The target is a WG repeat-containing protein from Campylobacter coli.

Target sequence: MAKVELNGKYGFIDKNGEFVIESKFDYVWSFWEGLAGVKLNGRWGFIDRSGKIVIESKFDSGGHFSEGLAGVKLNGKWGFIDKNGEFVIKPNFDDAWYFREGLAKVGLNGKYGLIDKSGKIVIEPIFDDIDY

Starting minibinder sequence: MTLNDHNIDKLLKALFKKNFKKTKDKKKALALMVKDAAGILNLETLKALGITEDEVEAALWYVSNHYLKDDSDAPIVAENAYTKLLKQ

Predicted structure:
């Protein structure tokens, strides 16, 4: 599939130029772990490779799926959802990065730490930045 | 393997810091970071290193959010700018 823009909207075509996913989104990400973030009417949700909306567009922002979880922003705070759109880590952070080797960088009050996939703090958010 | 395995995040953060030190303006620093990134992570380099455009775009997203937290469109602007520069 190739990402295309038509009249300011994003969609996907096959190698024959046929739409697999109609150009109706304000923005689309590439697919990560079978899902792609999409912006529709100013909010973020997720679609599968068939173009089916798997997670309805309700988030202020979102990242990509990594290790089964994606960071999403709801009402100004970041948490993490599973592929069903259910929060595993409720919105609480000012910033969130992707999960890598079971850990994700999260920001709180301008400082950074690390959490595990259950949301347990592994490194307290007291550093100006952290590489993991 | 993963996004971080190619150190793209570290490169982009270094480019942002360099340009922010010069400009003292986060939006200008982001735009210059993207311009620098397109020169360094051009199509030829991506192919040679086995880095996908998707990996660079994801790194741009997180780095843009990291530095411009109050601008929810900054990651989209950065990704679009990188893609356009790649095709020049």
């Amino acid at each position: 599939m190739a990402k295309v823009e038509l009249n300011g909207k994003y969609g996907f075509i096959d190698k024959n130029g046929e739409f697999v996913i109609e150009s109706k989104f304000d923005y689309v990400w590439s697919f990560w772990e079978g899902l792609a973030g999409v912006k529709l009417n100013g909010r973020w949700g997720f679609i599968d490779r068939s173009g089916k909306i798997v997670i309805e567009s309700k988030f202020d922002s979102g990242g990509h799926f990594s290790e089964g979880l994606a960071g999403v922003k709801l009402n100004g705070k970041w948490g993490f959802i599973d592929k069903n759109g259910e929060f595993v880590i409720k919105p609480n952070f000012d910033d969130a990065w992707y999960f890598r080797e079971g850990l994700a960088k999260v920001g709180l009050n301008g400082k950074y730490g690390l959490i595990d996939k259950s949301g347990k703090i592994v490194i307290e958010p007291i550093f100006d930045d952290i590489d993991y | 393997m993963t996004l971080n395995d190619h150190n793209i995040d570290k490169l982009l953060k270094a480019l942002f810091k360099k340009n922010f030190k010069k400009t003292k303006d986060k939006k200008k620093a982001l735009a210059l970071m993207v311009k620098d990134a397109a020169g360094i992570l051009n199509l030829e380099t991506l192919k040679a290193l086995g880095i996908t455009e998707d990996e660079v775009e994801a790194a741009l997203w997180y780095v843009s959010n990291h530095y411009l937290k109050d601008d929810s469109d900054a990651p989209i602007v950065a990704e679009n700018a990188y893609t356009k520069l790649l095709k020049q």

None of these binders has been made or tested; all structures and binding effects are predictions.

Problem: Is p.Ile76Trp harmful or helpful to the starting binder?

Solution: Very harmful, by prediction. Ile76, in binder helix 5, rests against target Tyr27 and Trp44. With tryptophan there, no reliable complex emerges, perhaps because the double ring is too bulky for the site. The starting sequence remains the working design.

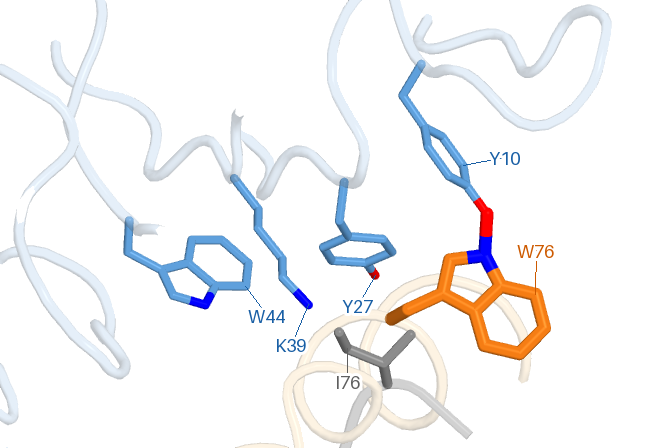
p.Ile76Trp near target Tyr27 and Trp44, with the old side chain gray, the new one orange and target residues blue. Dashes in these pictures mark polar contacts in a single prediction; the text counts only contacts that most of the models share.

Problem: Which better describes the p.Asn65Gln mutant: a stronger binder than the working design, or a weaker one?

Solution: Neither; predicted binding is equivalent. Asn65, in binder helix 4, only grazes target Trp78. The longer glutamine lies against that ring and hydrogen-bonds to the backbone of target Ala96. These contacts bring no evident benefit, and Asn65 stays.

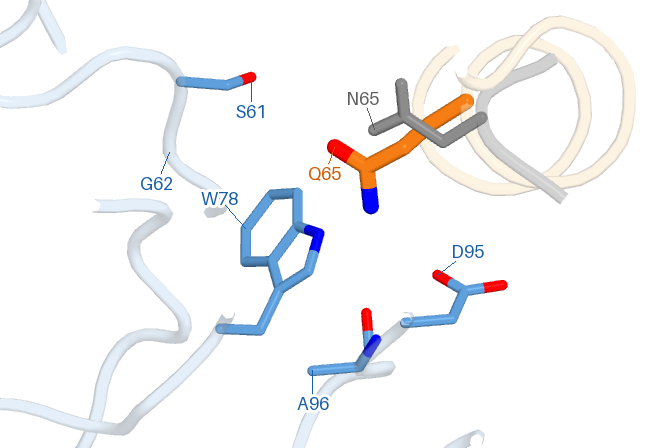
p.Asn65Gln beside target Trp78, Asp95 and Ala96.

Problem: True or false: combining p.Glu55Asn, p.Asn65Thr and p.Lys69Glu would cost the binder some binding.

Solution: True; a large loss is predicted, and the mutant cannot be placed reliably. Binder Glu55 and Asn65 hardly reach the target, whereas loop residue Lys69 lies against target Asp95 and hydrogen-bonds to target Tyr112. A glutamate there might repel Asp95, though no mutation is isolated here.

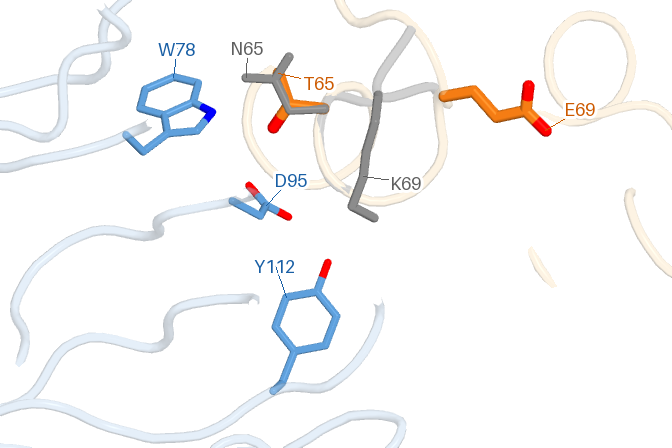
p.Lys69Glu and p.Asn65Thr laid onto the earlier pose, with target Trp78, Asp95 and Tyr112.

Problem: Is the p.Asn65Phe mutant worth synthesizing if my goal is tighter binding?

Solution: No, it is expected to bind worse. Phenylalanine leans on target Lys73 and Trp78, where asparagine only brushes Trp78, and further contacts appear elsewhere. The contacts do not explain the decline.

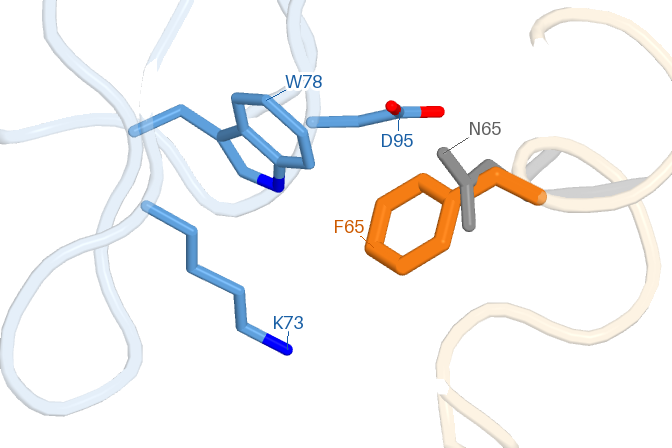
p.Asn65Phe with target Lys73, Trp78 and Asp95.

Problem: Is the p.His66Asn mutant a stronger binder than the working design?

Solution: No, it is predicted to be far weaker. His66, in binder helix 4, sits against target Trp97 and Tyr112 and hydrogen-bonds to the latter. The mutant has no dependable bound position. Asparagine can also form hydrogen bonds, so the histidine ring's reach and shape probably matter.

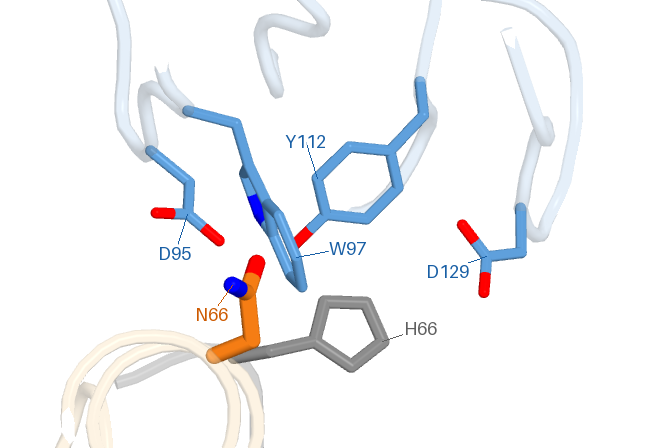
p.His66Asn laid onto the earlier pose, near target Trp97 and Tyr112.

Problem: Evaluate how p.Leu3Val, p.Tyr62Leu and p.Val63Tyr together affect this binder.

Solution: The mutant is predicted to fall far below the working design, and its placement is uncertain. Binder Tyr62, in helix 4, nestles among target His64, Trp97 and Tyr98 and hydrogen-bonds to His64. Leucine lacks both its ring and its hydroxyl. That is a plausible cause, but shortening binder Leu3 at target Tyr98, or enlarging binder Val63 near target Trp97, could contribute.

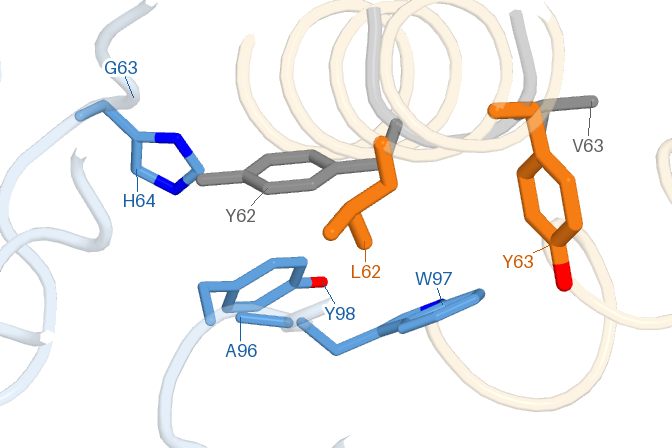
p.Tyr62Leu and p.Val63Tyr with target His64, Trp97 and Tyr98.

Problem: Is p.Asn80Ile harmful or helpful?

Solution: Helpful, apparently, with a large predicted gain. Asn80, in binder helix 5, merely skims target Tyr10 and Tyr27, while isoleucine settles against Tyr27. A nonpolar side chain probably suits that ring better than an amide, which is costly to remove from water. This mutant becomes the working design.

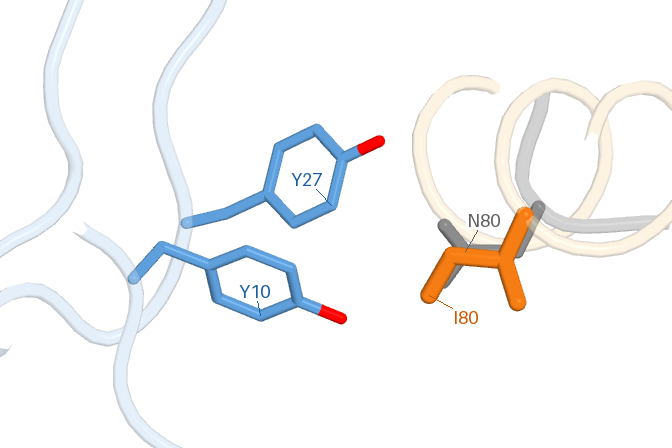
p.Asn80Ile beside target Tyr10 and Tyr27.

Problem: Which better describes the p.Trp61Tyr mutant: stronger than the working design, or weaker?

Solution: Stronger, as modelled. Either ring, projecting from binder helix 4, covers target Trp29, Gly62, Gly63 and His64. Tyrosine gives up target Trp78 but hydrogen-bonds to target Ser61 and the backbones of both glycines, which may account for the gain in this setting. The mutation is carried forward.

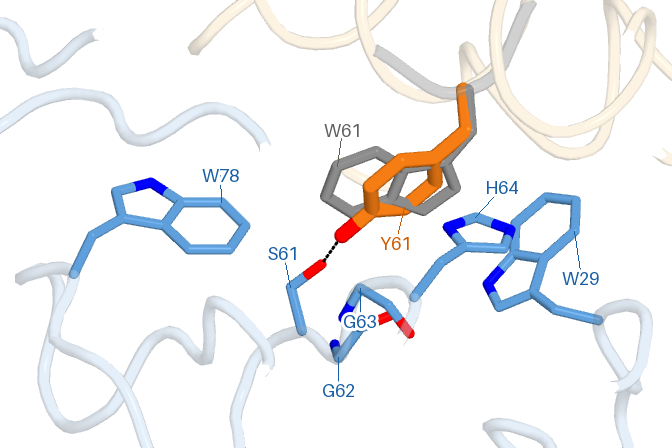
p.Trp61Tyr among target Trp29, Ser61, Gly62, Gly63, His64 and Trp78.

Problem: True or false: p.Ile76Phe would cost the binder some binding.

Solution: True, and the computed loss is large. Binder Ile76 now fits against target Tyr27, Trp29 and Trp44, and phenylalanine leaves no convincing complex. As with tryptophan, this aromatic cluster seems to lack room for another rigid ring.

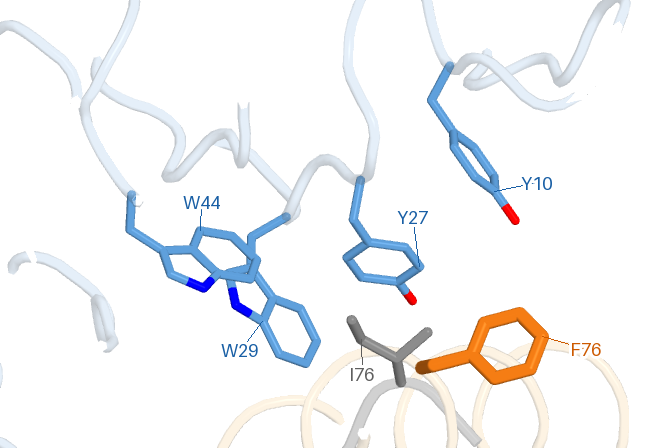
p.Ile76Phe with target Tyr27, Trp29 and Trp44.

Problem: Is a mutant with p.Leu3Trp, p.Tyr61Asn and p.Ile80Arg worth synthesizing for tighter binding?

Solution: No; predicted binding is much worse, with no trustworthy bound arrangement. Asparagine is probably too short to reproduce binder Tyr61's bonds around target Ser61. Arginine brings charge to the nonpolar contact with target Tyr27, and tryptophan adds bulk near target Trp32, His64 and Tyr98. Their effects cannot be separated.

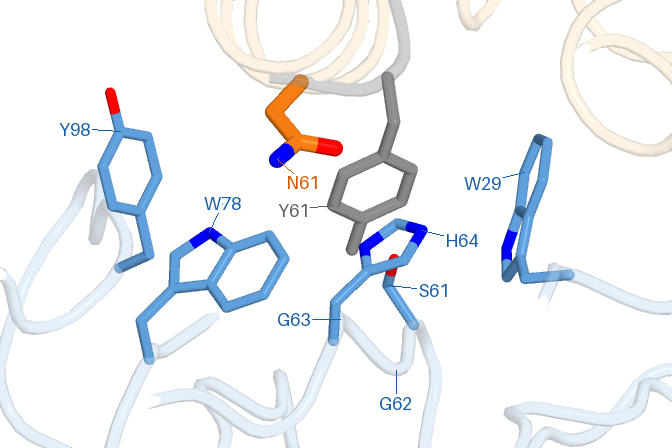
p.Tyr61Asn laid onto the earlier pose, near target Trp29, Ser61 and His64.

Problem: Is the p.Leu3Glu mutant a stronger binder than the working design?

Solution: No, it is computed to be equivalent. Leu3, in binder helix 1, touches target Trp32, His64 and Tyr98. Glutamate instead forms a salt bridge with target Arg100, while binder Met1 picks up target His64 and Ser66. Gains and losses may cancel, and Leu3 stays.

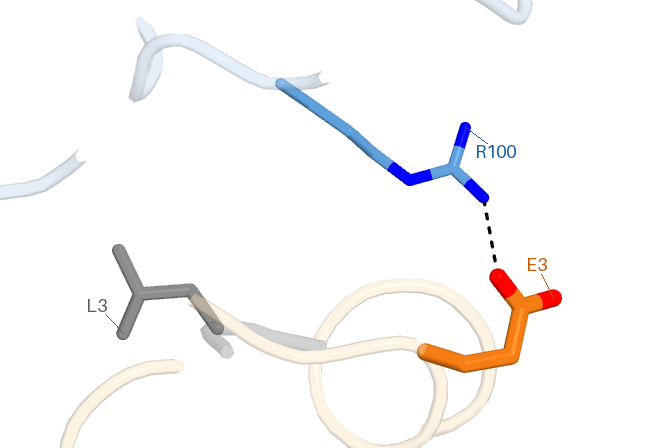
p.Leu3Glu and target Arg100, with the old binder laid onto the new pose.

Problem: Evaluate p.Ala58Glu, p.His66Phe and p.Ile76Glu together against the working design.

Solution: The mutant is expected to underperform badly and finds no clear docking position. Binder Ala58, in helix 4, sits against target Trp32 and His64, where glutamate may be crowded. Phenylalanine cannot make binder His66's hydrogen bonds to target Asp95 and Tyr112, and binder position 76 gains a charge among aromatic rings. No single mutation can be blamed.

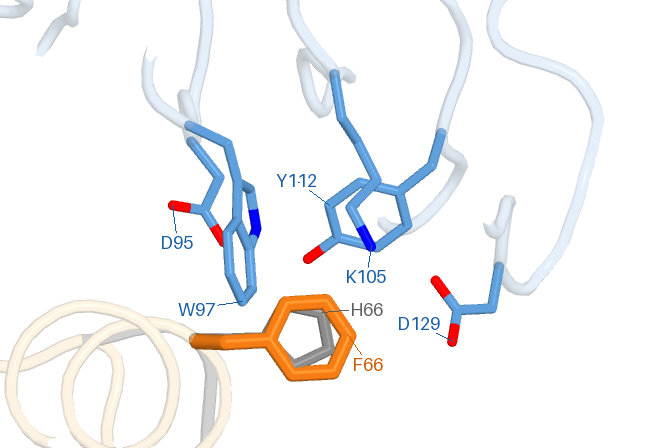
p.His66Phe beside target Asp95, Trp97 and Tyr112.

Problem: Is p.Ile80Asn harmful or helpful?

Solution: Harmful, by a wide predicted margin. The restored asparagine hydrogen-bonds to target Tyr27 but loses isoleucine's packing against it. Nonpolar contact with this ring appears to be worth more than a polar bond, so the binder keeps Ile80.

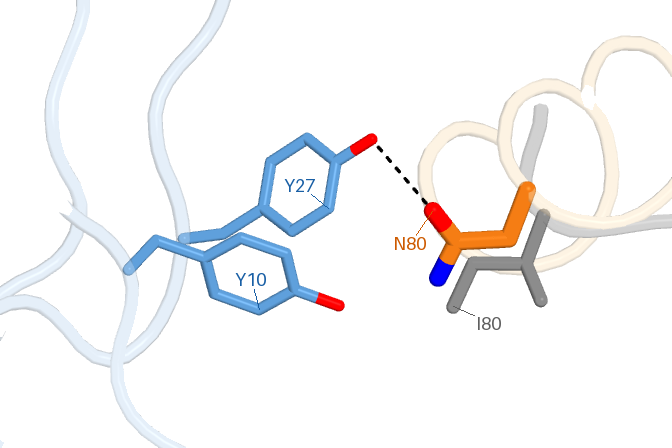
p.Ile80Asn beside target Tyr10 and Tyr27.

Problem: Which better describes the p.Asp9Ile mutant: stronger than the working design, or weaker?

Solution: Neither; modelled binding is about the same. Asp9, in binder helix 1, touches target Trp97 and hydrogen-bonds to target Tyr98. Isoleucine lies against both rings but forfeits the bond, and binder Leu3 loses contacts as Met1 gains others. The exchange looks even and is not adopted.

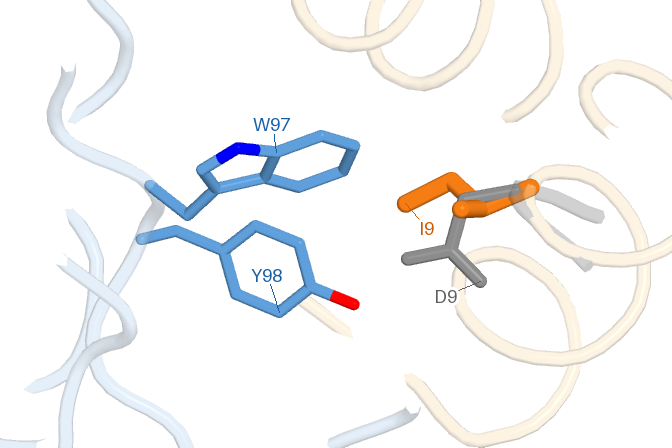
p.Asp9Ile with target Trp97 and Tyr98.

Problem: True or false: combining p.Met1Trp, p.Glu57Tyr and p.Lys69His would cost the binder some binding.

Solution: True; predicted binding drops sharply, and the complex becomes uncertain. Binder Glu57, in helix 4, rests on target Trp29 and hydrogen-bonds to target Ser30 and His64, an arrangement tyrosine may not fit. Binder Met1's contact with target Trp32 and binder Lys69's with target Asp95 and Tyr112 are also at stake, so the cause is unresolved.

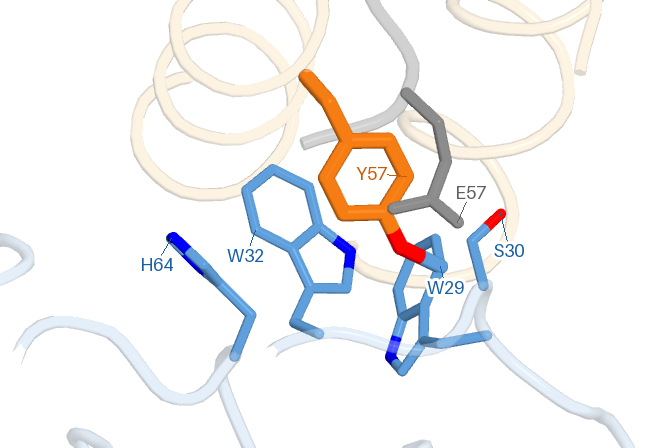
p.Glu57Tyr among target Trp29, Ser30, Trp32 and His64.

Problem: Is a mutant with p.Asp5Val, p.Asp9Ile and p.Glu79Tyr worth synthesizing for tighter binding?

Solution: Yes, likely; it is predicted to bind better. In binder helix 1, Val5 reaches target Trp32 where aspartate has no lasting contact, and Ile9 covers target Trp97 and Tyr98. In helix 5, Tyr79 only brushes target Lys3, Tyr27 and Trp29, whereas glutamate rests on Trp29. Since p.Asp9Ile alone is neutral, Val5 is a plausible contributor, though not isolated. All three mutations enter the working design.

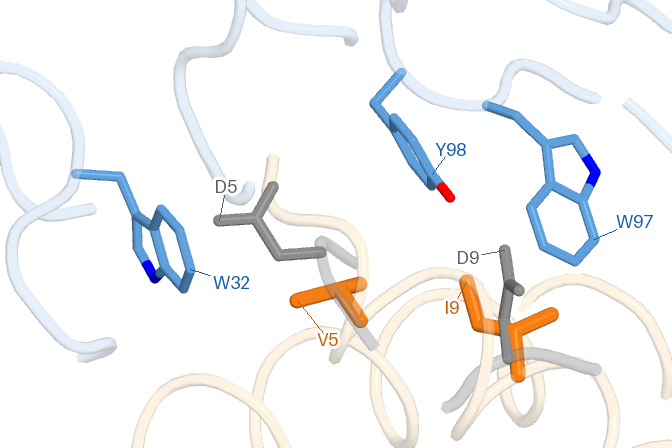
p.Asp9Ile and p.Asp5Val with target Trp32, Trp97 and Tyr98.

Problem: Is a mutant with p.Ile9Ala, p.Ile76Glu and p.Tyr79Gln stronger than the working design?

Solution: No, it is equivalent by prediction. Binder Ala9 keeps target Trp97 but loses Tyr98, and binder Gln79 meets target Trp29. Binder Glu76 preserves the contacts with target Tyr27, Trp29 and Trp44 and adds a salt bridge to target Lys39. Its slim, flexible chain may fit where rings do not. The working design is unchanged.

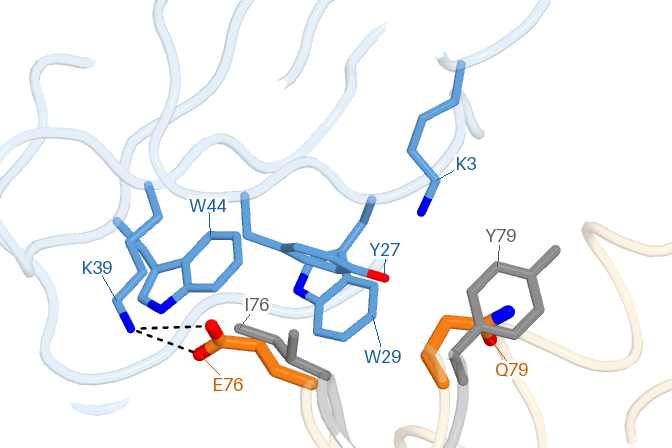
p.Ile76Glu and p.Tyr79Gln near target Tyr27, Trp29, Lys39 and Trp44.

Problem: Evaluate how p.Tyr61Trp affects this binder.

Solution: It is expected to match the working design. Tryptophan regains target Trp78 but surrenders the hydrogen bonds to target Ser61 and the Gly63 backbone. Tyrosine's earlier advantage thus seems to depend on the surrounding sequence; here, new contacts from binder His6 and Tyr79 may compensate. The binder retains Tyr61.

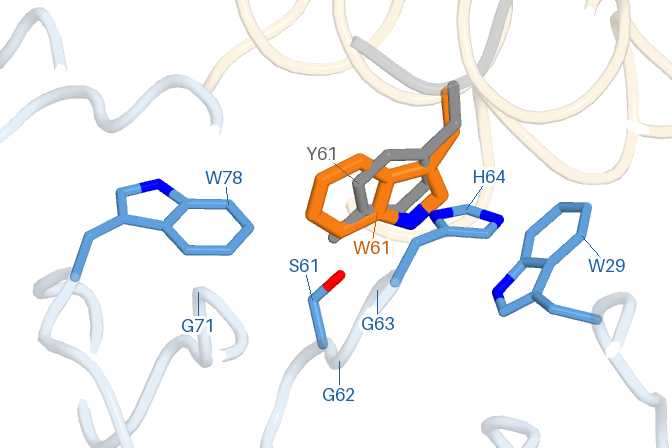
p.Tyr61Trp among target Trp29, Ser61, Gly63, His64 and Trp78.

Problem: Is the combination of p.Pro75Asp, p.Tyr79Glu and p.Ile80Glu harmful or helpful?

Solution: Very harmful, according to the prediction. In binder helix 5, Asp75 trades proline's contact with target Trp29 for a hydrogen bond to target Trp44. Binder Asp75 and Glu79 both pair with target Lys39, but binder Asp73 loses that partner and Glu80 lets go of target Tyr27. Losing Ile80 fits the earlier results, although repulsion among the clustered acids may also count.

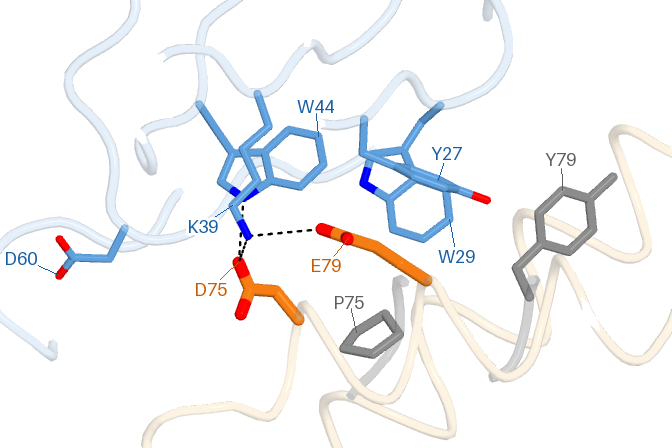
p.Tyr79Glu and p.Pro75Asp near target Trp29, Lys39 and Trp44, with the old binder laid onto the new pose.

The best design overall carries p.Asp5Val, p.Asp9Ile, p.Trp61Tyr, p.Glu79Tyr and p.Asn80Ile. It is predicted to bind far better than the start, through a confidently modelled interface.

Final sequence: MTLNVHNIIKLLKALFKKNFKKTKDKKKALALMVKDAAGILNLETLKALGITEDEVEAALYYVSNHYLKDDSDAPIVAYIAYTKLLKQ

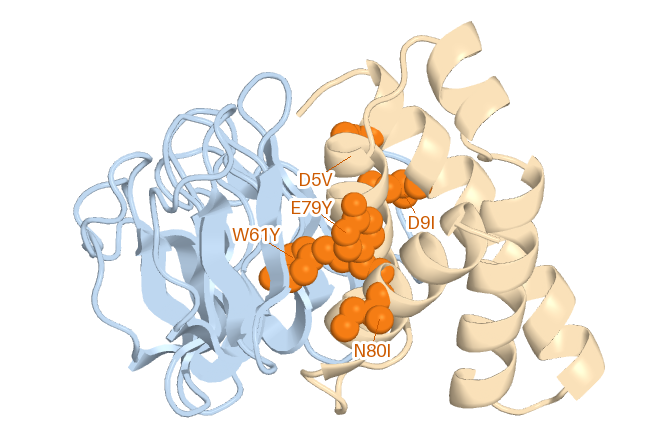
The whole final complex, with the target pale blue, the binder pale orange and side chains that differ from the start as orange spheres.

The predictions favor a binder that covers this target's aromatic rings with well-sized side chains and supplies hydrogen bonds beside them. In binder helix 5, the clearest preference is for nonpolar isoleucine at position 80, against target Tyr27. Position 76 suits isoleucine, with glutamate tolerated in one combination. In helix 4, position 66 favors histidine against target Asp95, Trp97 and Tyr112, and position 61 suits an aromatic ring, with tyrosine matching or beating tryptophan. Binder Glu57, Ala58, Tyr62 and Lys69 look worth keeping, though the evidence comes only from combined mutations. Helix 1 is more permissive at positions 3 and 9, and valine at position 5 may help by covering target Trp32.

The predictions argue against aromatic rings at binder position 76, phenylalanine at 65, asparagine at 66 and polar or charged residues at 80. They also discourage giving up nonpolar contact with target Tyr27 for an extra hydrogen bond or salt bridge.